# Side-chain replacements in a minibinder against dihydrofolate reductase

Dihydrofolate reductase is the enzyme that reduces dihydrofolate to tetrahydrofolate. The site on it took in helices, strands, loops and the start of the chain. The binder was an 80-residue helical protein.

Target sequence: MLVIGIMAVDPKGVIGINNGLPWHYPSELDHFRQVTDKQVIVMGRKTFETMPQDILGNRIPIVFSRDKLNSCFNRGVKCTIISSMQEFLSIQSNWSYPQIFVIGGAQIAHLFLEYNLISEFIMTEIYKPYKGDVYFNLTLLDGWHKTILTKTKDYTICRLTR

Starting binder sequence: QSKKEKKEEMERLMKKARKAQSAVKRAVKNGASDEELLKLAQRWNEVWRQIFSKFGKKGFLKGFKKFQKEMEEEEKRRKQ

The two are predicted to dock like this:
């Protein structure tokens, strides 16, 4: 199974502020929608709680949460709640999906990278610096081979492979 | 890198994929530690990453569909 990271970051690794995005780039959000459409998306509880409803409705969410009693019902979507890596590996062992997308937050993305579970990372590099309180550690991608997918006036989208 | 050599390499990697999947499945069933499960999952993902690297996205999807079909057939035989 391929495990694909997908995120947008500023030059210093900022991915969020006050439970939201620091920027407003509708075309970048459309890129995320197109790439993840009808796919399995893996995330932490905070990311799930702040995800736009239209995104959740067209995907298969897998949410890391120690509380199995259920954020999913509060969002009105069907999702899978897992509380351990064992539960994630049980899903992986069922061979149901050729690929899954790890969308964040930072803690979940860092976990999958540190355990060497990410096959490919699709990174949007926002040019403008932003104030933030959630950071992705960009050094975890040091030495990865970078291919430019899209370049705009406001950001570059890259594919990283090793 | 003949077409014959590529076919042989894919079959070798598919054999590795079957072994790696069986190891993860057994470890989950037996209640292995999180550390052991992660190590086995890394091996499973690494085989598919090698298939993707050597054969591209099209070769990867074809190989994964073949793997799924083989596992579904094996599962049916065990239930019958």
């Amino acid at each position: 199974m391929l495990v694909i990271g997908i995120m947008a970051v500023d030059p210093k690794g900022v991915i969020g502020i006050n439970n939201g995005l620091p920027w407003h780039y509708p075309s970048e959000l459309d890129h995320f929608r197109q790439v993840t459409d009808k796919q399995v998306i893996v995330m932490g509880r905070k990311t799930f709680e702040t995800m736009p409803q239209d995104i959740l409705g067209n995907r298969i969410p897998i949410v890391f949460s120690r509380d199995k009693l259920n954020s999913c019902f509060n969002r009105g979507v069907k999702c899978t709640i897992i509380s351990s890596m064992q539960e994630f590996l049980s899903i992986q062992s069922n061979w149901s999906y050729p690929q899954i997308f790890v969308i964040g937050g930072a803690q979940i993305a860092h976990l999958f990278l540190e355990y060497n579970l990410i096959s490919e990372f699709i990174m949007t590099e926002i040019y403008k610096p932003y104030k933030g309180d959630v950071y992705f550690n960009l050094t975890l991608l040091d030495g990865w081979h970078k291919t430019i997918l899209t370049k705009t006036k406001d950001y570059t989208i890259c594919r990283l492979t090793r | 890198q003949s077409k014959k050599e590529k076919k042989e390499e894919m079959e070798r990697l598919m054999k590795k994929a079957r072994k790696a999947q069986s190891a993860v499945k057994r470890a989950v069933k037996n209640g292995a530690s999180d550390e052991e499960l992660l190590k086995l999952a890394q091996r499973w993902n690494e085989v598919w990453r090698q298939i993707f690297s050597k054969f591209g996205k099209k070769g990867f999807l074809k190989g994964f569909k073949k793997f799924q079909k083989e596992m579904e057939e094996e599962e049916k035989r065990r239930k019958q």

All structures and binding outcomes here were predicted by computer, and none was measured. Every replacement was made in the binder, and each mutant was compared with its parent, the best design up to that point.

## Trp44Phe, Phe60Trp, Glu72Lys

Phenylalanine in place of Trp44, tryptophan in place of Phe60 and lysine in place of Glu72 were predicted to make binding much weaker. The mutant could not be placed reliably on the target. In the parent, Trp44 lay against target Gln92 and Phe60 against target Leu2 and Pro98, so resizing either ring may have spoiled the fit.

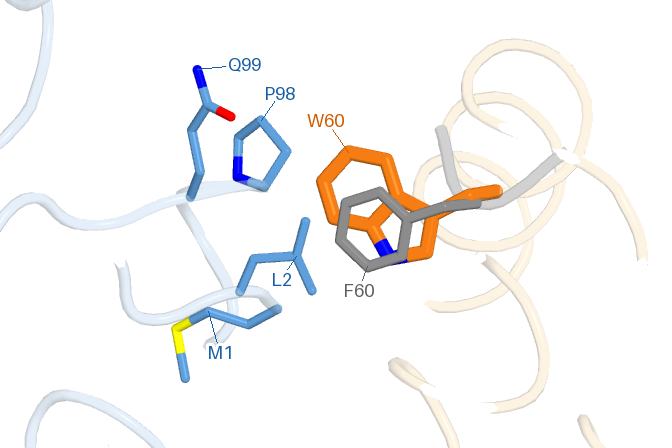
Phe60Trp near target Leu2 and Pro98, with the old side chain gray, the new one orange and target residues blue. Each close-up shows one of several predicted models, with close polar atoms joined by dashes; the text goes by what most predictions agree on, which may be fewer bonds.

## Leu37Phe, Asn45Met, Leu61Asp, Gln68Arg

With phenylalanine in place of Leu37, methionine for Asn45, aspartate for Leu61 and arginine for Gln68, the mutant was modelled as a severely compromised binder. Its pose was uncertain. Methionine could not reproduce Asn45's hydrogen bond to target Gln92, and aspartate put charge where leucine had covered target Pro98. Gln68's bonds to the target backbone at Trp95 and Ser96 were also at risk.

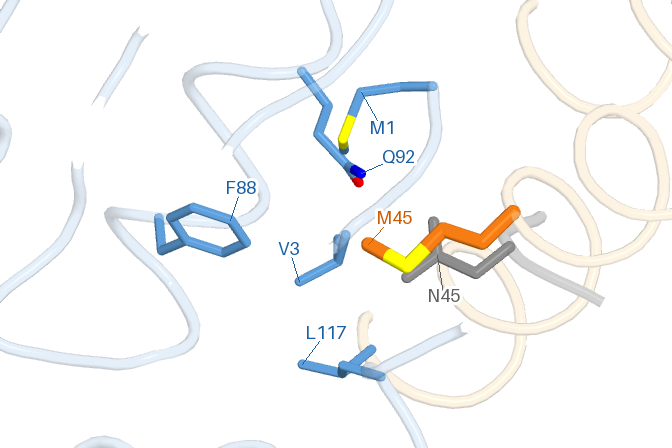
Asn45Met with target Met1, Gln92 and Leu117.

## Leu61Ala, Phe64Tyr, Phe67Leu, Met71Leu

For alanine in place of Leu61, tyrosine in place of Phe64 and leucines for Phe67 and Met71, the predicted change in binding was a decrease. Tyr64 added hydrogen bonds to the target backbone at Trp95 and Tyr97. However, Ala61 fell short of target Pro98, and neither leucine kept hold of target Trp95. The lost nonpolar cover probably outweighed the new bonds.

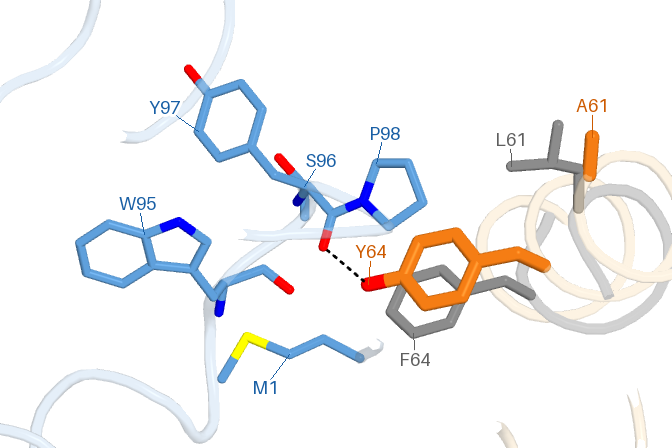
Phe64Tyr and Leu61Ala beside target Trp95, Tyr97 and Pro98.

## Gln42Lys, Arg49Asn

Lysine in place of Gln42 and asparagine in place of Arg49 left predicted binding about the same. Lys42 kept the hydrogen bond to the backbone of target Tyr115. Arg49 had bonded to the backbone of target Arg162, close to a like charge, whereas Asn49 bonded to target Ser119 and touched Leu2. These exchanges may have balanced out, and the parent was kept.

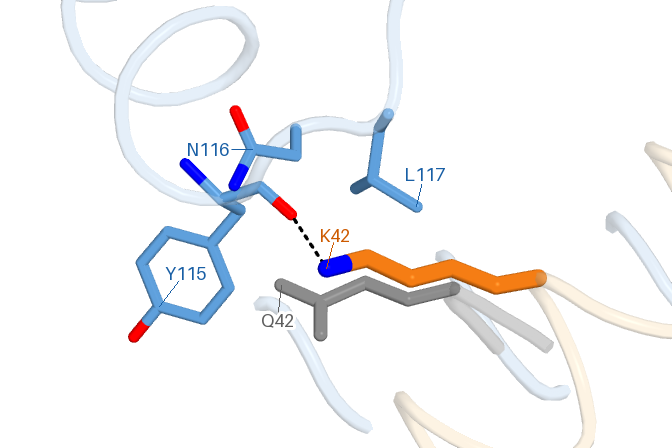
Gln42Lys with target Tyr115, Asn116 and Leu117.

## Val24Lys, Leu37Gln, Leu38Gln

The mutant with lysine in place of Val24 and glutamines in place of Leu37 and Leu38 behaved as a far poorer binder in the prediction. No dependable pose emerged. Val24 had rested on target Ser93, and Leu38 on target Tyr115 and Leu117. Polar replacements probably made these surfaces costlier to bury.

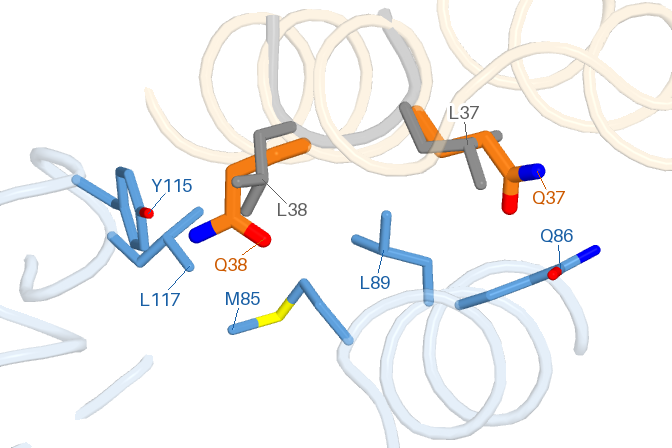
Leu38Gln and Leu37Gln laid onto the parent's pose, near target Leu89, Tyr115 and Leu117.

## Gln42Ile, Trp48Tyr, Arg49Trp

Computed binding fell sharply with isoleucine in place of Gln42, tyrosine for Trp48 and tryptophan for Arg49. The mutant's placement was unresolved. Isoleucine lacked a side-chain donor for the backbone of target Tyr115, and tyrosine offered target Met1 a smaller ring. Tryptophan also brought bulk to a formerly polar contact. Any of these could have contributed.

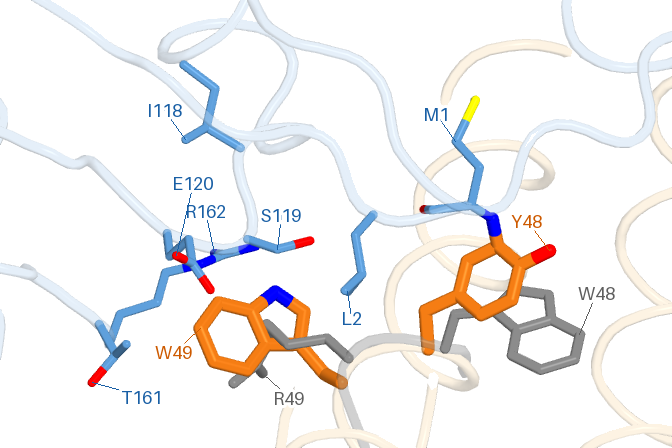
Arg49Trp and Trp48Tyr near target Met1, Ser119 and Arg162.

## Leu37Phe, Leu38Ile, Lys57Arg, Glu72Pro

Phenylalanine in place of Leu37, isoleucine for Leu38, arginine for Lys57 and proline for Glu72 were expected to weaken binding. Phe37 reached target Gln86 and Leu89, and Arg57 formed a salt bridge with target Glu120. Ile38 kept target Tyr115 but lost Leu117, and binder Met71 came off target Trp95. Proline, which lacks a backbone NH, may have disturbed the third helix next to Met71.

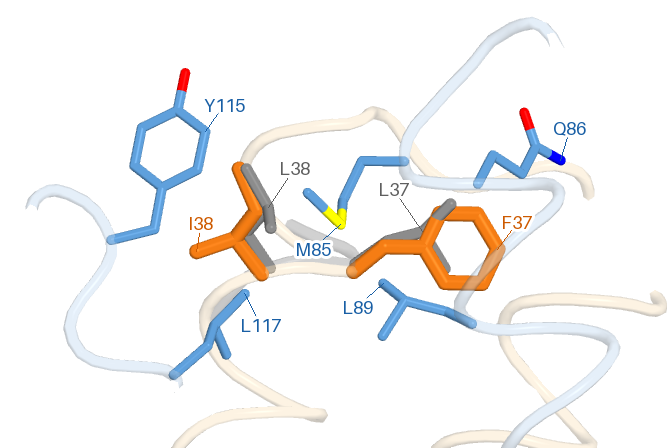
Leu38Ile and Leu37Phe with target Gln86, Leu89 and Tyr115.

## Leu38Met, Phe64Met

Methionines in place of Leu38 and Phe64 gave a mutant modelled as a heavily impaired binder. It had no trustworthy pose. Phe64 had fitted against target Trp95, Tyr97 and Pro98, where a flexible chain may have been a poor substitute for a flat ring. The effect of Met38 could not be separated out.

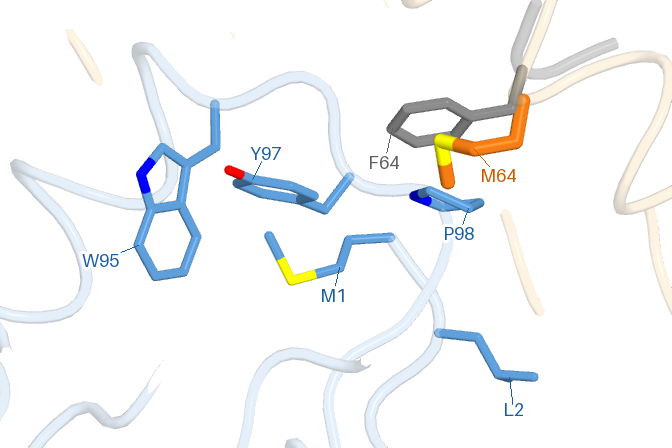
Phe64Met with target Trp95, Tyr97 and Pro98.

## Phe64Ile, Gln68Tyr

With isoleucine in place of Phe64 and tyrosine in place of Gln68, the predicted change was a large decrease in binding. The arrangement of the complex was again uncertain. The mutant lacked both the ring at 64 and the amide that had bonded to the backbone of target Trp95 and Ser96, probably loosening its hold on that loop.

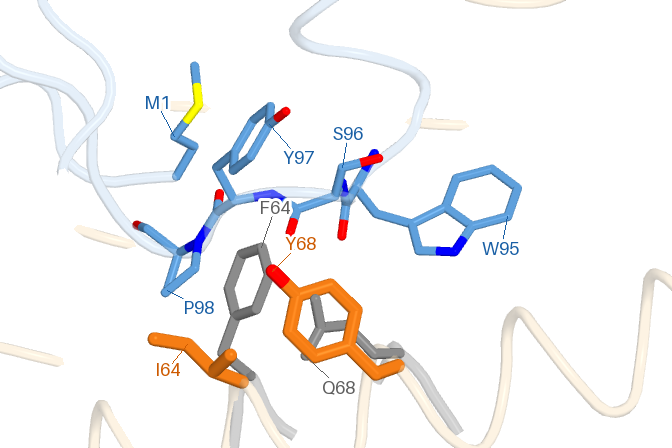
Gln68Tyr and Phe64Ile laid onto the parent's pose, beside target Trp95, Ser96 and Pro98.

## Phe52Met, Phe60Glu, Met71Arg, Glu72Asp

Methionine in place of Phe52, glutamate for Phe60, arginine for Met71 and aspartate for Glu72 were predicted to make binding weaker. No pose was convincing. Both phenylalanines had contacted target Leu2, and Met71 had covered target Trp95. Charges at 60 and 71 plausibly suited these nonpolar partners badly. The starting design remained the parent.

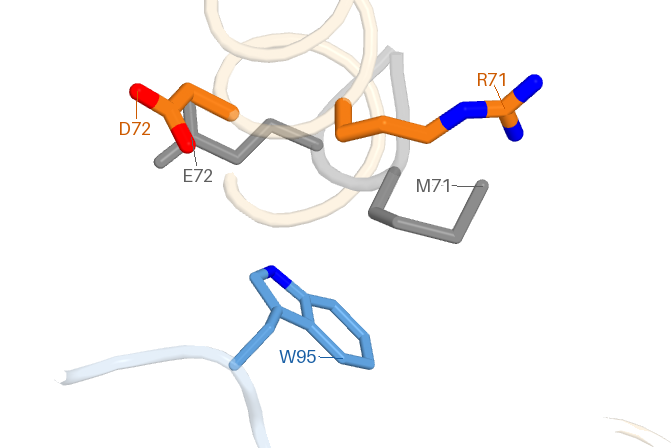
Met71Arg and Glu72Asp laid onto the parent's pose, with target Trp95.

## Gln21Asn, Leu38Ile, Phe64Tyr

With asparagine in place of Gln21, isoleucine for Leu38 and tyrosine for Phe64, the mutant was modelled as an improved binder and became the parent. Asn21 traded contact with target Trp95 for a hydrogen bond to the Ser93 backbone. Ile38 lay against target Met85 and Tyr115. Tyr64 kept the ring's packing and bonded to the backbone of target Trp95 and Tyr97.

Ile38 and Tyr64 had each appeared in a poorer mutant, so the accompanying replacements probably mattered.

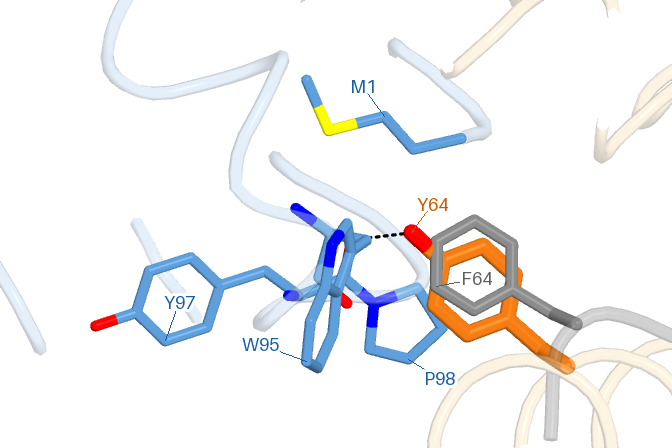
Phe64Tyr with target Met1, Trp95, Tyr97 and Pro98.

## Val24Thr, Val28Ile

For threonine in place of Val24 and isoleucine in place of Val28, the computed change in binding was an increase, and both were carried forward. The valines had rested on target Ser93 and Ser90, respectively, whereas the new side chains only grazed Ser93. Binder Asn21 shifted its hydrogen bond to target Trp95. These contacts did not readily explain the gain.

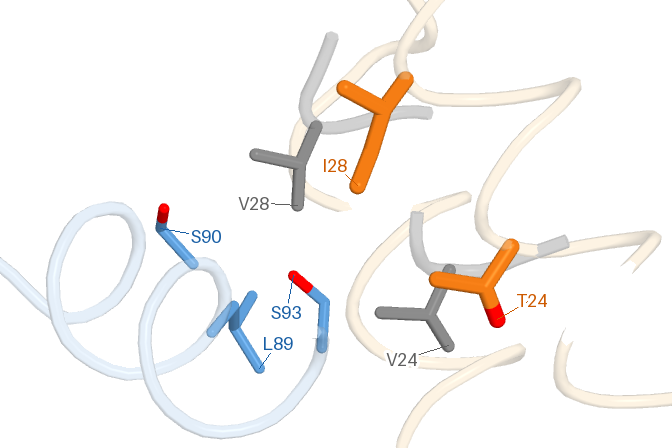
Val28Ile and Val24Thr near target Leu89, Ser90 and Ser93.

## Trp44Tyr, Arg49Gln, Phe52Leu, Tyr64Phe

Tyrosine in place of Trp44, glutamine for Arg49, leucine for Phe52 and phenylalanine for Tyr64 were predicted to strengthen binding, making this mutant the parent. Tyr44 kept target Met1 and Gln92 while losing Trp95, and Leu52 still met target Leu2. Gln49 hydrogen-bonded to target Ser119, which arginine had only brushed.

Phe64 gave up the hydroxyl's hydrogen bonds but kept its packing, suggesting that the ring was the more important feature. No single replacement could be credited.

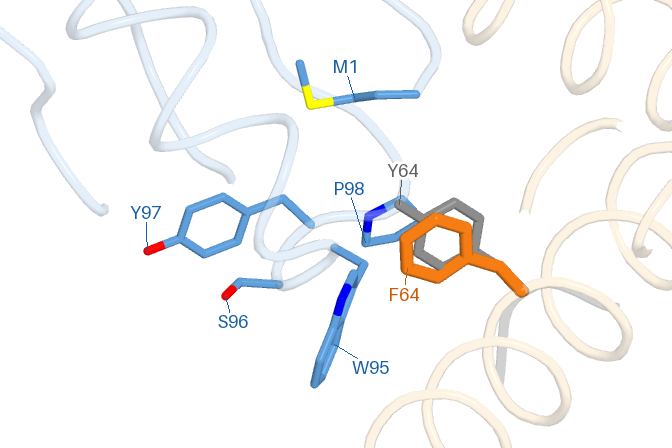
Tyr64Phe with target Trp95, Tyr97 and Pro98.

## Leu37Ile, Ile38Val, Ser53Glu, Lys66Gln

The mutant with isoleucine in place of Leu37, valine for Ile38, glutamate for Ser53 and glutamine for Lys66 was predicted to bind much like the parent, which was retained. Ile37 added target Leu89 and Val38 added target Leu117, but binder Ala41 and Tyr44 lost packing, perhaps offsetting this. Positions 53 and 66 stayed clear of the target.

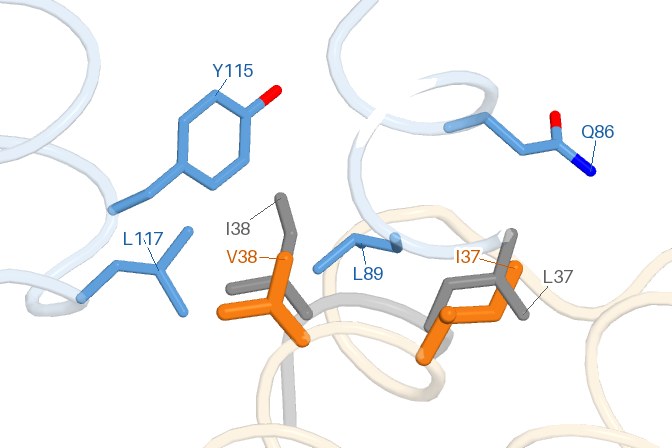
Ile38Val and Leu37Ile with target Gln86, Leu89, Tyr115 and Leu117.

## Ile38Ala, Ala41Leu, Glu72Tyr

Alanine in place of Ile38, leucine for Ala41 and tyrosine for Glu72 brought little change in computed binding, and none was carried forward. Ala38 still touched target Tyr115, while Leu41 extended beyond target Leu89 to Met1 and Leu117, possibly compensating for the smaller neighbor. Tyr72 lay on target Trp95, as glutamate had by this stage.

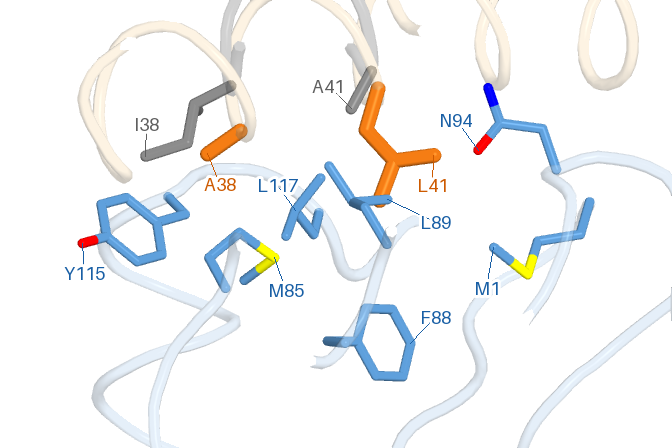
Ala41Leu and Ile38Ala near target Met1, Leu89, Tyr115 and Leu117.

## The final design and the target's preferences

The best design carried Asn21, Thr24, Ile28, Ile38, Tyr44, Gln49 and Leu52, with Phe64 restored. It was predicted to bind far better than the starting design, through a confidently modelled interface.

Final binder sequence: QSKKEKKEEMERLMKKARKANSATKRAIKNGASDEELIKLAQRYNEVWQQILSKFGKKGFLKGFKKFQKEMEEEEKRRKQ

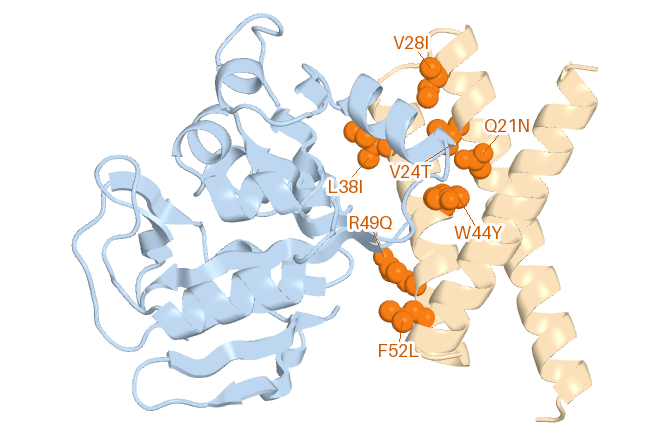
The final complex, with the target pale blue, the binder pale orange and side chains that differ from the start as orange spheres.

The predictions favored nonpolar cover for the target loop from Trp95 to Pro98. On the binder's third helix, this meant phenylalanine or tyrosine at 64, Phe60 and Leu61 against target Pro98, and Phe67 and Met71 against target Trp95. Gln68 bonded to the loop's backbone.

On the second helix, they favored aromatic residues at 44 and 48 against target Met1, a hydrophobic residue at 52 against target Leu2, and aliphatic residues at 37, 38 and 41 facing target Gln86, Tyr115 and Leu89. Polar side chains suited binder positions 21, 42, 45 and 49, which in the final design hydrogen-bonded to target Ser93, Tyr115, Gln92 and Ser119, respectively.

The predictions disfavored mutants that put charged or polar groups on the hydrophobic contacts, removed the ring at 64, replaced the hydrogen-bonding amides with nonpolar side chains or introduced proline into the third helix. Because replacements always came in groups, these preferences remained inferences, and extra contacts alone did not ensure better predicted binding.